# Antibody replacements against excinuclease ABC subunit C

Target, from Roseivirga excinuclease ABC subunit C: MAYGGSVYILTNKNKTTLYTGVTSDLGARLRQHRNKAFPNSFTARYNLTVLVYMEHFSSIEEAIQREKAIKAKTRANKEKLIDSVNPNWDDLANEVLNW

Starting antibody Fv, with heavy (HC) and light (LC) chains each numbered sequentially: VH: EVQLVQSGPELKKPGASVKVSCKASGYFSKYFPMNWVRQAPGQGLEWMGWIYPIFRRTTYADDFKGRFVFSLDTSVSTAYLQISSLKAEDTAVYYCERTERYDNWGQGTLVTVSS VL: DIQVTQSPSSLSASVGDRVTITCITSTDVFDSINWYQQKPGKVPKLLISGTSFLKPGVPSRFSGSGSGTDFTLTISSLQPEDVATYYCLQYYSHPSTFGQGTKVEIK

Predicted structure:
């Protein structure tokens, strides 16, 4: 299989803080966020466990570039991106973790 | 790795409907959207929109809201484009495509609408 | 919607010439630009993703560059098999938008 990468956006339960990340294994990364494997991280400190957006690439290098592009969006434009695929801001994590 | 095989050419009269299929051979990931692209004869490429399997969500570019419907049957790894109330200006090649780094284009389906 | 303007609409050049095609976007797209080649009667082929990432199997005479709103596809030494129409696509925001295309011919 070709190498790949995923870009994702997490939020807290109140949907007030957004985090954009990139990973080569989204399932493993989501388990790390939920288990607070890095307790001093931004996501652990702000309890960012709700997955509201994801996008997959066959190359980690392209995923990294896309992550940078999404991070550069304003909050309003990040919300527009999330709304385009997940207008109810449902937590998508269980779909990914049951892979 | 993944190949997209589209249904054959269609010749239709105005007012009819057509349903173009796009079957993924091999692995079909519900995490990769399927894009649809139109190319009228002698014209450029137009992004029509996409269907995202895991969200069961479709997005249409403005010109394709209405008579154009994307759907999926994940049990047979097949995406569909249905066009209702066909008009002569719908004559085009319709491509399914996944651009998520694999450069997967279907071979195109020519839909011809003439009386 | 993000508008994408491609120039020139067509060009004619000799074998061995350096060819450049420009893609201008109405807003910053943060390098989210693909370049496609479509030879007559064929399906489009992705040459370059993310402004500059050359796809496997694409000849090294093809390169992409740019940032912000200005992007360029370059063919360093035009070959007969490069006769095609070239399209850029922005995928920063939906709806994704193609440029109008640039038809490249040999003199």

All complexes are computer models, and all binding outcomes are predictions from them rather than measurements.

## HC I54M/E100I and LC Y92M

Problem: How does the starting design respond to HC I54M/E100I with LC Y92M?

Solution: Predicted binding is unchanged, so the start remains the best design so far. HC M54 keeps isoleucine's contacts with target M54 and E95 and adds V96, while HC I100 finds no steady partner. The binder shifts, and LC M92 meets target K80, giving up tyrosine's contacts with R66, A69 and K73.

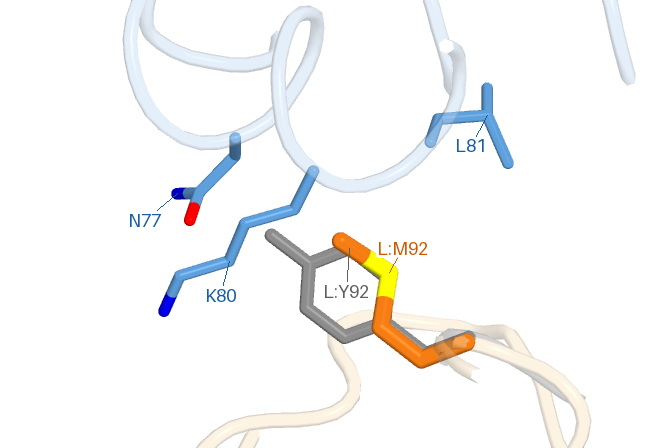
LC Y92M near target N77, K80 and L81, with the old binder superposed (old side chain gray, new orange, target blue). Only one of the repeated predictions is pictured each time, with dashes for its possible hydrogen bonds; some don't hold up in repeat predictions, and the text doesn't count them.

## LC S49T

Problem: What does LC S49T do in the framework?

Solution: It is predicted to be neutral and is not kept. Threonine rests against target E62 without serine's hydrogen bond, suggesting that this bond is dispensable.

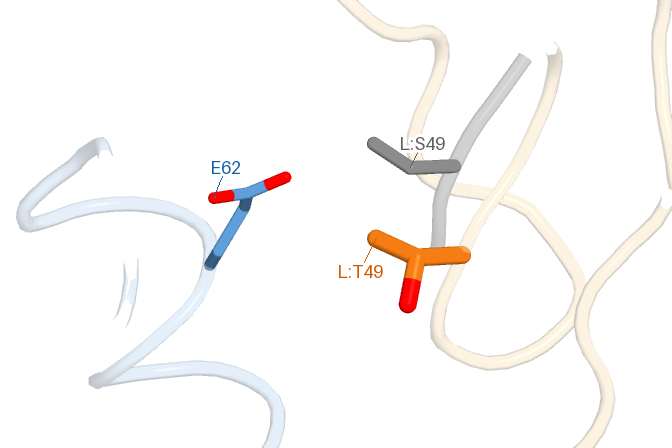
LC S49T beside target E62.

## HC Y52N and LC Y92H

Problem: What happens with HC Y52N and LC Y92H together?

Solution: Predicted binding is unchanged, and neither is retained. The shorter HC N52 loses the hydrogen bond to the target M54 backbone and the contact with V85. LC H92 only grazes target L81 and S84. The binder shifts and HC K30 and I54 reach target W99, which may compensate.

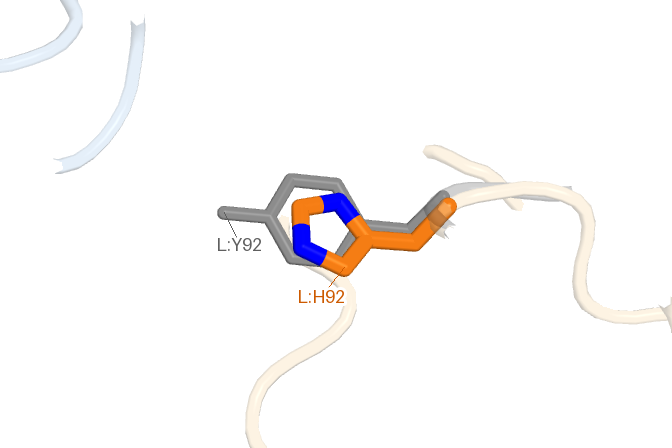
LC Y92H with the old binder superposed and no target residue near enough to draw.

## LC Y91Q

Problem: How does LC Y91Q fare in CDR-L3?

Solution: The replacement is predicted to be neutral and is dropped. The backbone hydrogen bond from LC 91 to target R66 disappears, but LC S32 bonds to R66 instead, perhaps making up for it.

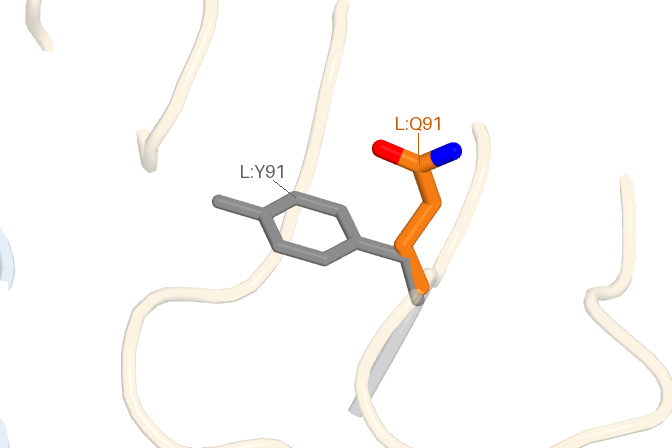
LC Y91Q with the old binder superposed and no target residue in range.

## HC F32V and LC Y91K

Problem: What follows from pairing HC F32V with LC Y91K?

Solution: Predicted binding is unchanged, so both are set aside. In a shifted complex, the smaller HC V32 loses phenylalanine's contact with target H56. LC K91 keeps the hydrogen bond to target R66, which uses the binder's backbone and needs no aromatic ring.

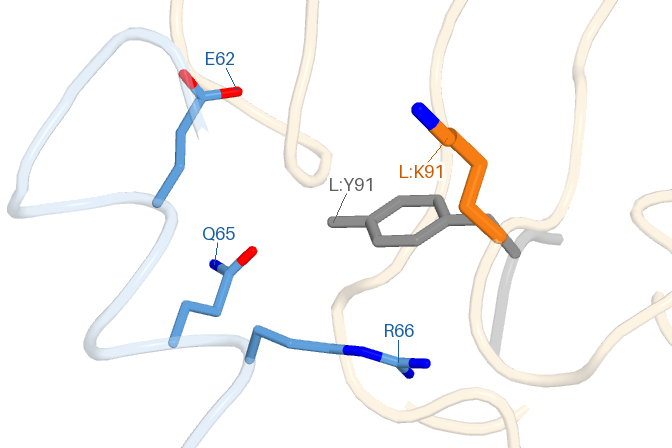
LC Y91K near target E62, Q65 and R66.

## LC Y91K

Problem: What does LC Y91K do alone?

Solution: This mutant is also predicted to be neutral and is not adopted. Here lysine only brushes target R66 and the backbone bond is gone, so that bond appears optional.

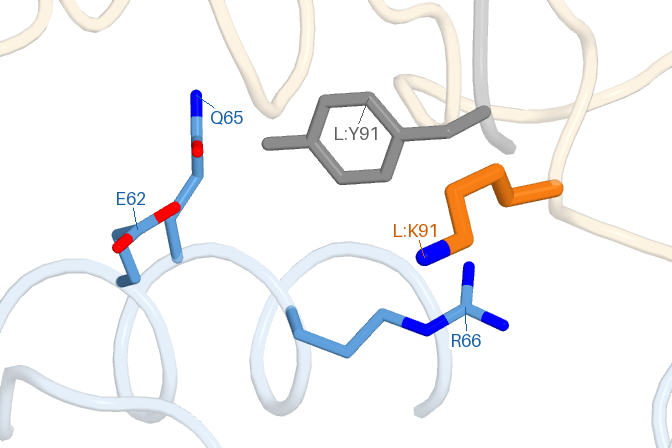
LC Y91K with target E62, Q65 and R66.

## HC I54D and LC S49A

Problem: How does HC I54D combined with LC S49A perform?

Solution: Predicted binding is sharply reduced, and the pair is rejected. No reliable complex emerges, so explanations are inferences. Aspartate would put a negative charge where isoleucine touches target M54 and the acidic E95. Alanine cannot hydrogen-bond to target E62, but LC S49T tolerates losing that bond. HC I54D is the likelier cause, though it is not tested alone.

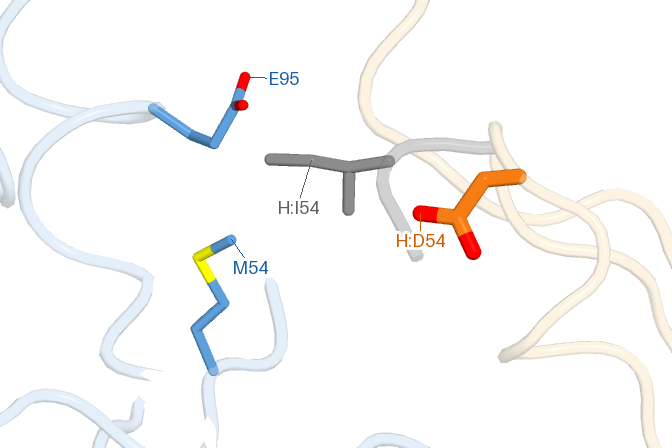
HC I54D laid onto the earlier complex, near target M54 and E95.

## LC S49R

Problem: What is the effect of LC S49R?

Solution: Predicted binding is unchanged, and serine stays. Arginine turns the hydrogen bond with target E62 into a salt bridge. Meanwhile, the salt bridge from HC K30 to target E95 and the bond from LC G50 to target Q65 are lost, possibly cancelling any gain.

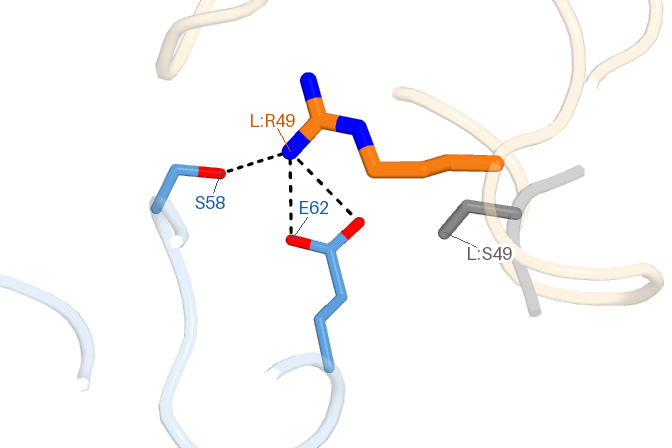
LC S49R near target S58 and E62.

## HC F32L/F55S

Problem: How does the mutant HC F32L/F55S compare?

Solution: It is predicted to be strongly deleterious and is discarded. The model cannot place it with confidence. Originally, HC F32 touches target H56 and HC F55 covers target V85 and L92. Since valine is tolerated at HC 32 in another mutant, suspicion falls on the small, polar serine, which would leave that hydrophobic patch exposed.

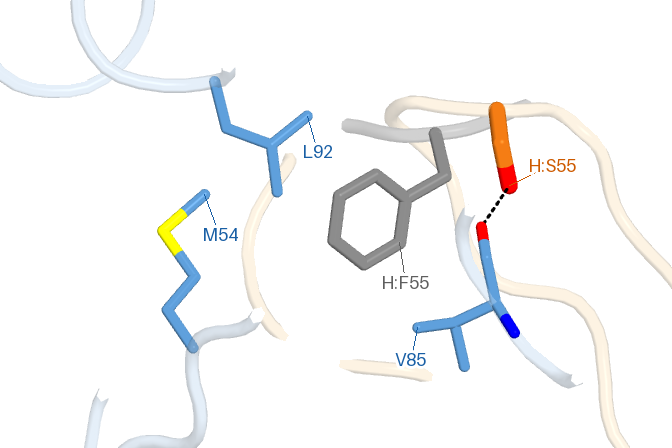
HC F55S near target M54, V85 and L92.

## HC Y102R and LC F53L

Problem: What comes of HC Y102R with LC F53L?

Solution: The pair is predicted to be neutral and is left behind. HC R102 loses tyrosine's contact with target S58, and LC L53 touches target E62 where phenylalanine touches E61. The binder shifts, bringing HC I54 against target V96 and W99. Neither ring seems essential.

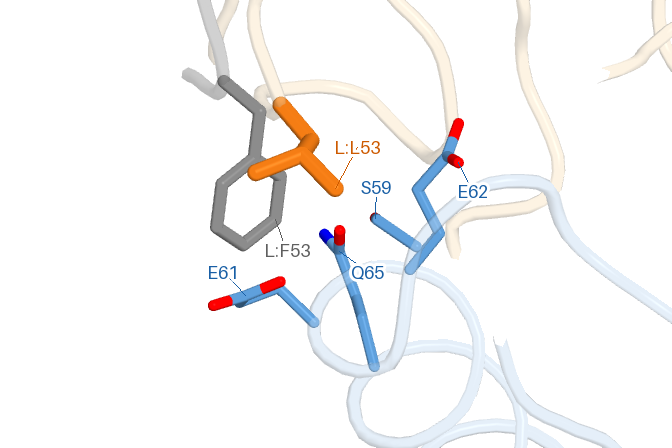
LC F53L near target S59, E61, E62 and Q65.

## LC F30P/Y92R/S93T

Problem: What does LC F30P/Y92R/S93T do?

Solution: Predicted binding is reduced, so the start is still the best design so far. The mutant's placement is uncertain. It removes the rings lying against target A69, A72 and K73, and alters a serine that only skims K73. Proline may distort CDR-L1, or arginine may repel target R66 and K73, but the effects cannot be separated.

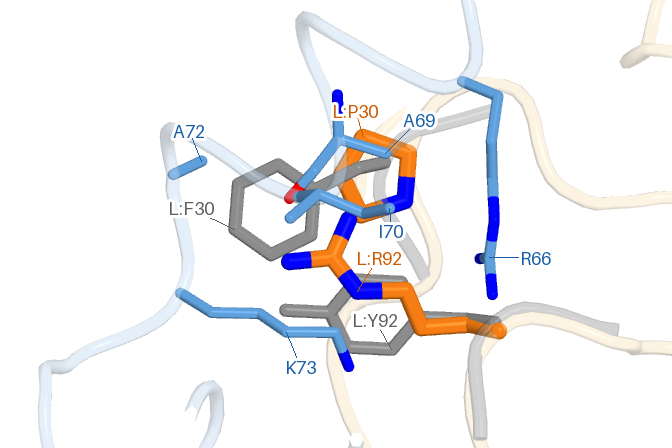
LC F30P/Y92R laid onto the earlier complex, near target R66, A69, I70, A72 and K73.

## HC R57G

Problem: What happens when CDR-H2 receives HC R57G?

Solution: Predicted binding is improved, making this the best design so far. Arginine hydrogen-bonds to the target S84 backbone and touches V85 and P87, whereas glycine forms a backbone-to-backbone hydrogen bond with V85. HC T59 now bonds to the S84 backbone, and HC F55 gains target Y53. Removing the side chain probably lets the loop settle closer.

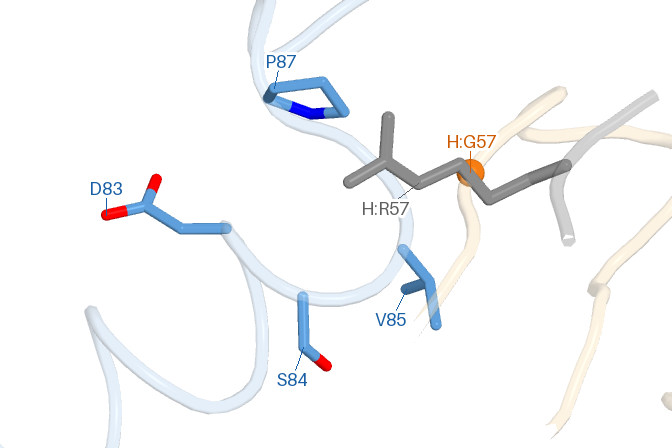
HC R57G near target D83, S84, V85 and P87.

## HC Y31W/I54L and LC F30H

Problem: What does adding HC Y31W/I54L and LC F30H do to the HC R57G design?

Solution: The combination is predicted to be beneficial and becomes the best design so far. HC W31 gives up tyrosine's hydrogen bonds to target W99 and the E95 backbone, but spreads across M54, E95, V96 and W99. HC L54 adds target L92, and LC H30 keeps target A69 and A72. Broader hydrophobic coverage is a plausible reason, though no replacement can be credited alone.

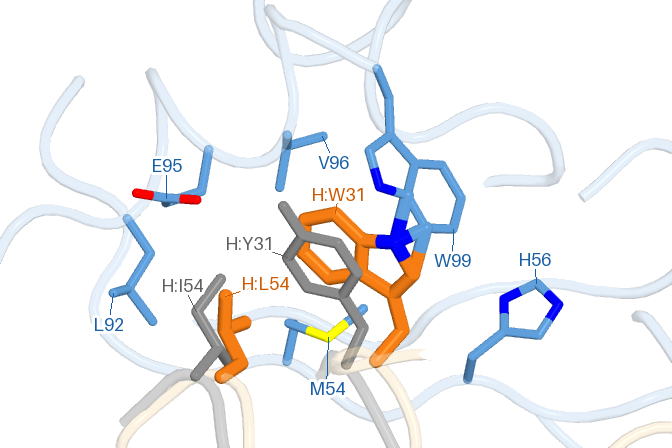
HC Y31W/I54L near target M54, H56, L92, E95, V96 and W99.

## HC F55P and LC F53Y

Problem: How does the best design so far take HC F55P with LC F53Y?

Solution: Predicted binding is greatly reduced, and both are rejected. The binder adopts a different orientation. HC P55 meets target E55 in place of Y53, V85, N86 and L92, while LC Y53 leaves target E61 and E62 and grazes W99. Proline may disrupt CDR-H2 and its hydrophobic contacts, although the tyrosine could also contribute.

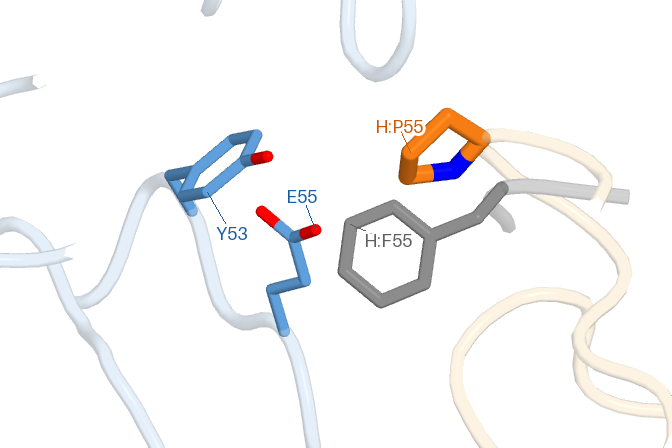
HC F55P near target Y53 and E55, with the old binder superposed.

## HC L54I

Problem: What does restoring isoleucine with HC L54I do?

Solution: Predicted binding is unchanged, and leucine stays. Isoleucine keeps target E95 but loses M54 and L92. Either side chain apparently serves, so the earlier predicted gain probably owes more to HC Y31W or LC F30H.

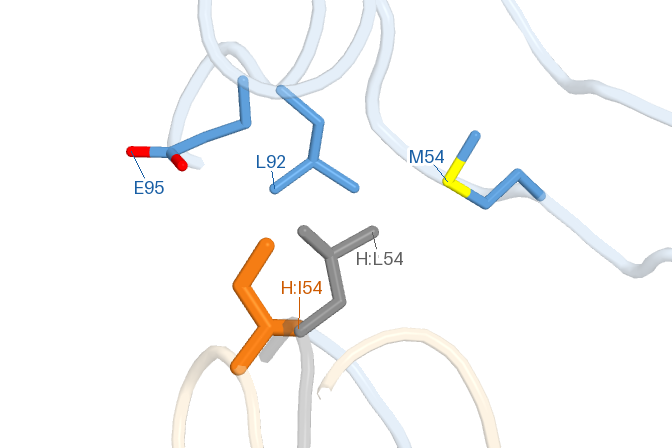
HC L54I near target M54, L92 and E95.

## HC F55L and LC S93N

Problem: What results from HC F55L with LC S93N?

Solution: Predicted binding is improved, and both are kept. HC L55 holds target N86 and L92 while releasing Y53 and V85. LC N93 hydrogen-bonds to target K73, which the shorter serine hardly reaches. HC W50 also moves from target V85 to S84, bonding to its backbone in place of HC T59. Either replacement could account for the gain.

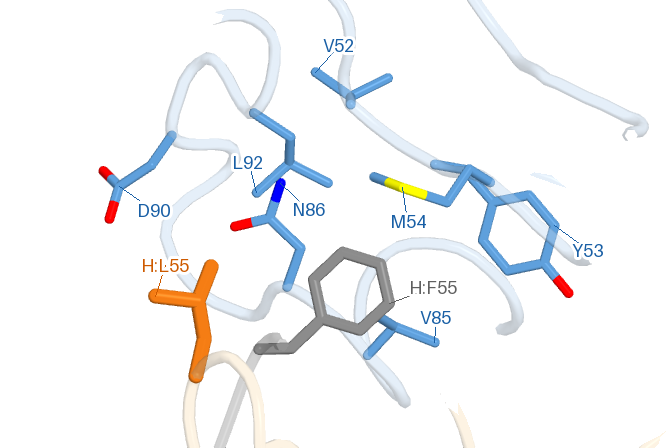
HC F55L near target V52, Y53, M54, V85, N86, D90 and L92.

## The final design

The best design overall carries HC Y31W/I54L/F55L/R57G and LC F30H/S93N. Its modeled interface is confident, and its predicted binding is greatly improved over the start.

Final sequences: VH: EVQLVQSGPELKKPGASVKVSCKASGYFSKWFPMNWVRQAPGQGLEWMGWIYPLLRGTTYADDFKGRFVFSLDTSVSTAYLQISSLKAEDTAVYYCERTERYDNWGQGTLVTVSS VL: DIQVTQSPSSLSASVGDRVTITCITSTDVHDSINWYQQKPGKVPKLLISGTSFLKPGVPSRFSGSGSGTDFTLTISSLQPEDVATYYCLQYYNHPSTFGQGTKVEIK

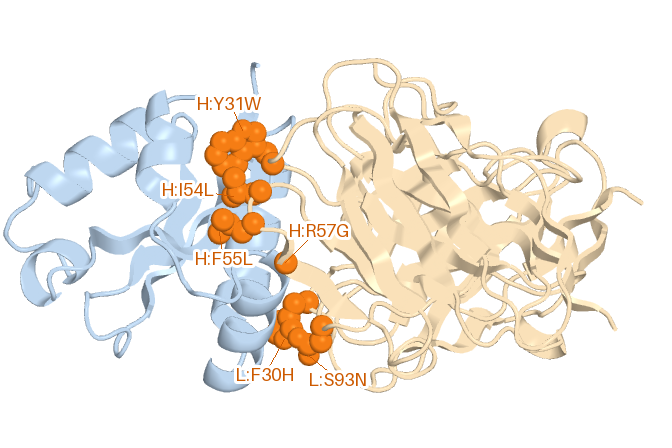
The final complex, with the target pale blue, the binder pale orange and the replaced side chains as orange spheres.

## What this target wants

The predictions favor hydrophobic HC coverage of target M54, V85, L92, V96 and W99. That means a large aromatic at HC 31, leucine or isoleucine at HC 54, and leucine or phenylalanine at HC 55. They also favor glycine at HC 57, the only replacement predicted to be beneficial on its own.

On the LC side, the favored design sets rings at positions 30 and 92 against target A69, A72 and K73, with asparagine at 93 bonding to K73. HC K30 and LC K55 form salt bridges with target E95 and E62, though adding a bridge at LC 49 brings no predicted gain. LC 49 and 91 tolerate varied side chains.

The predictions argue against aspartate at HC 54, serine or proline at HC 55, and LC F30P/Y92R/S93T, with the caution that each of these replacements is seen only in combination.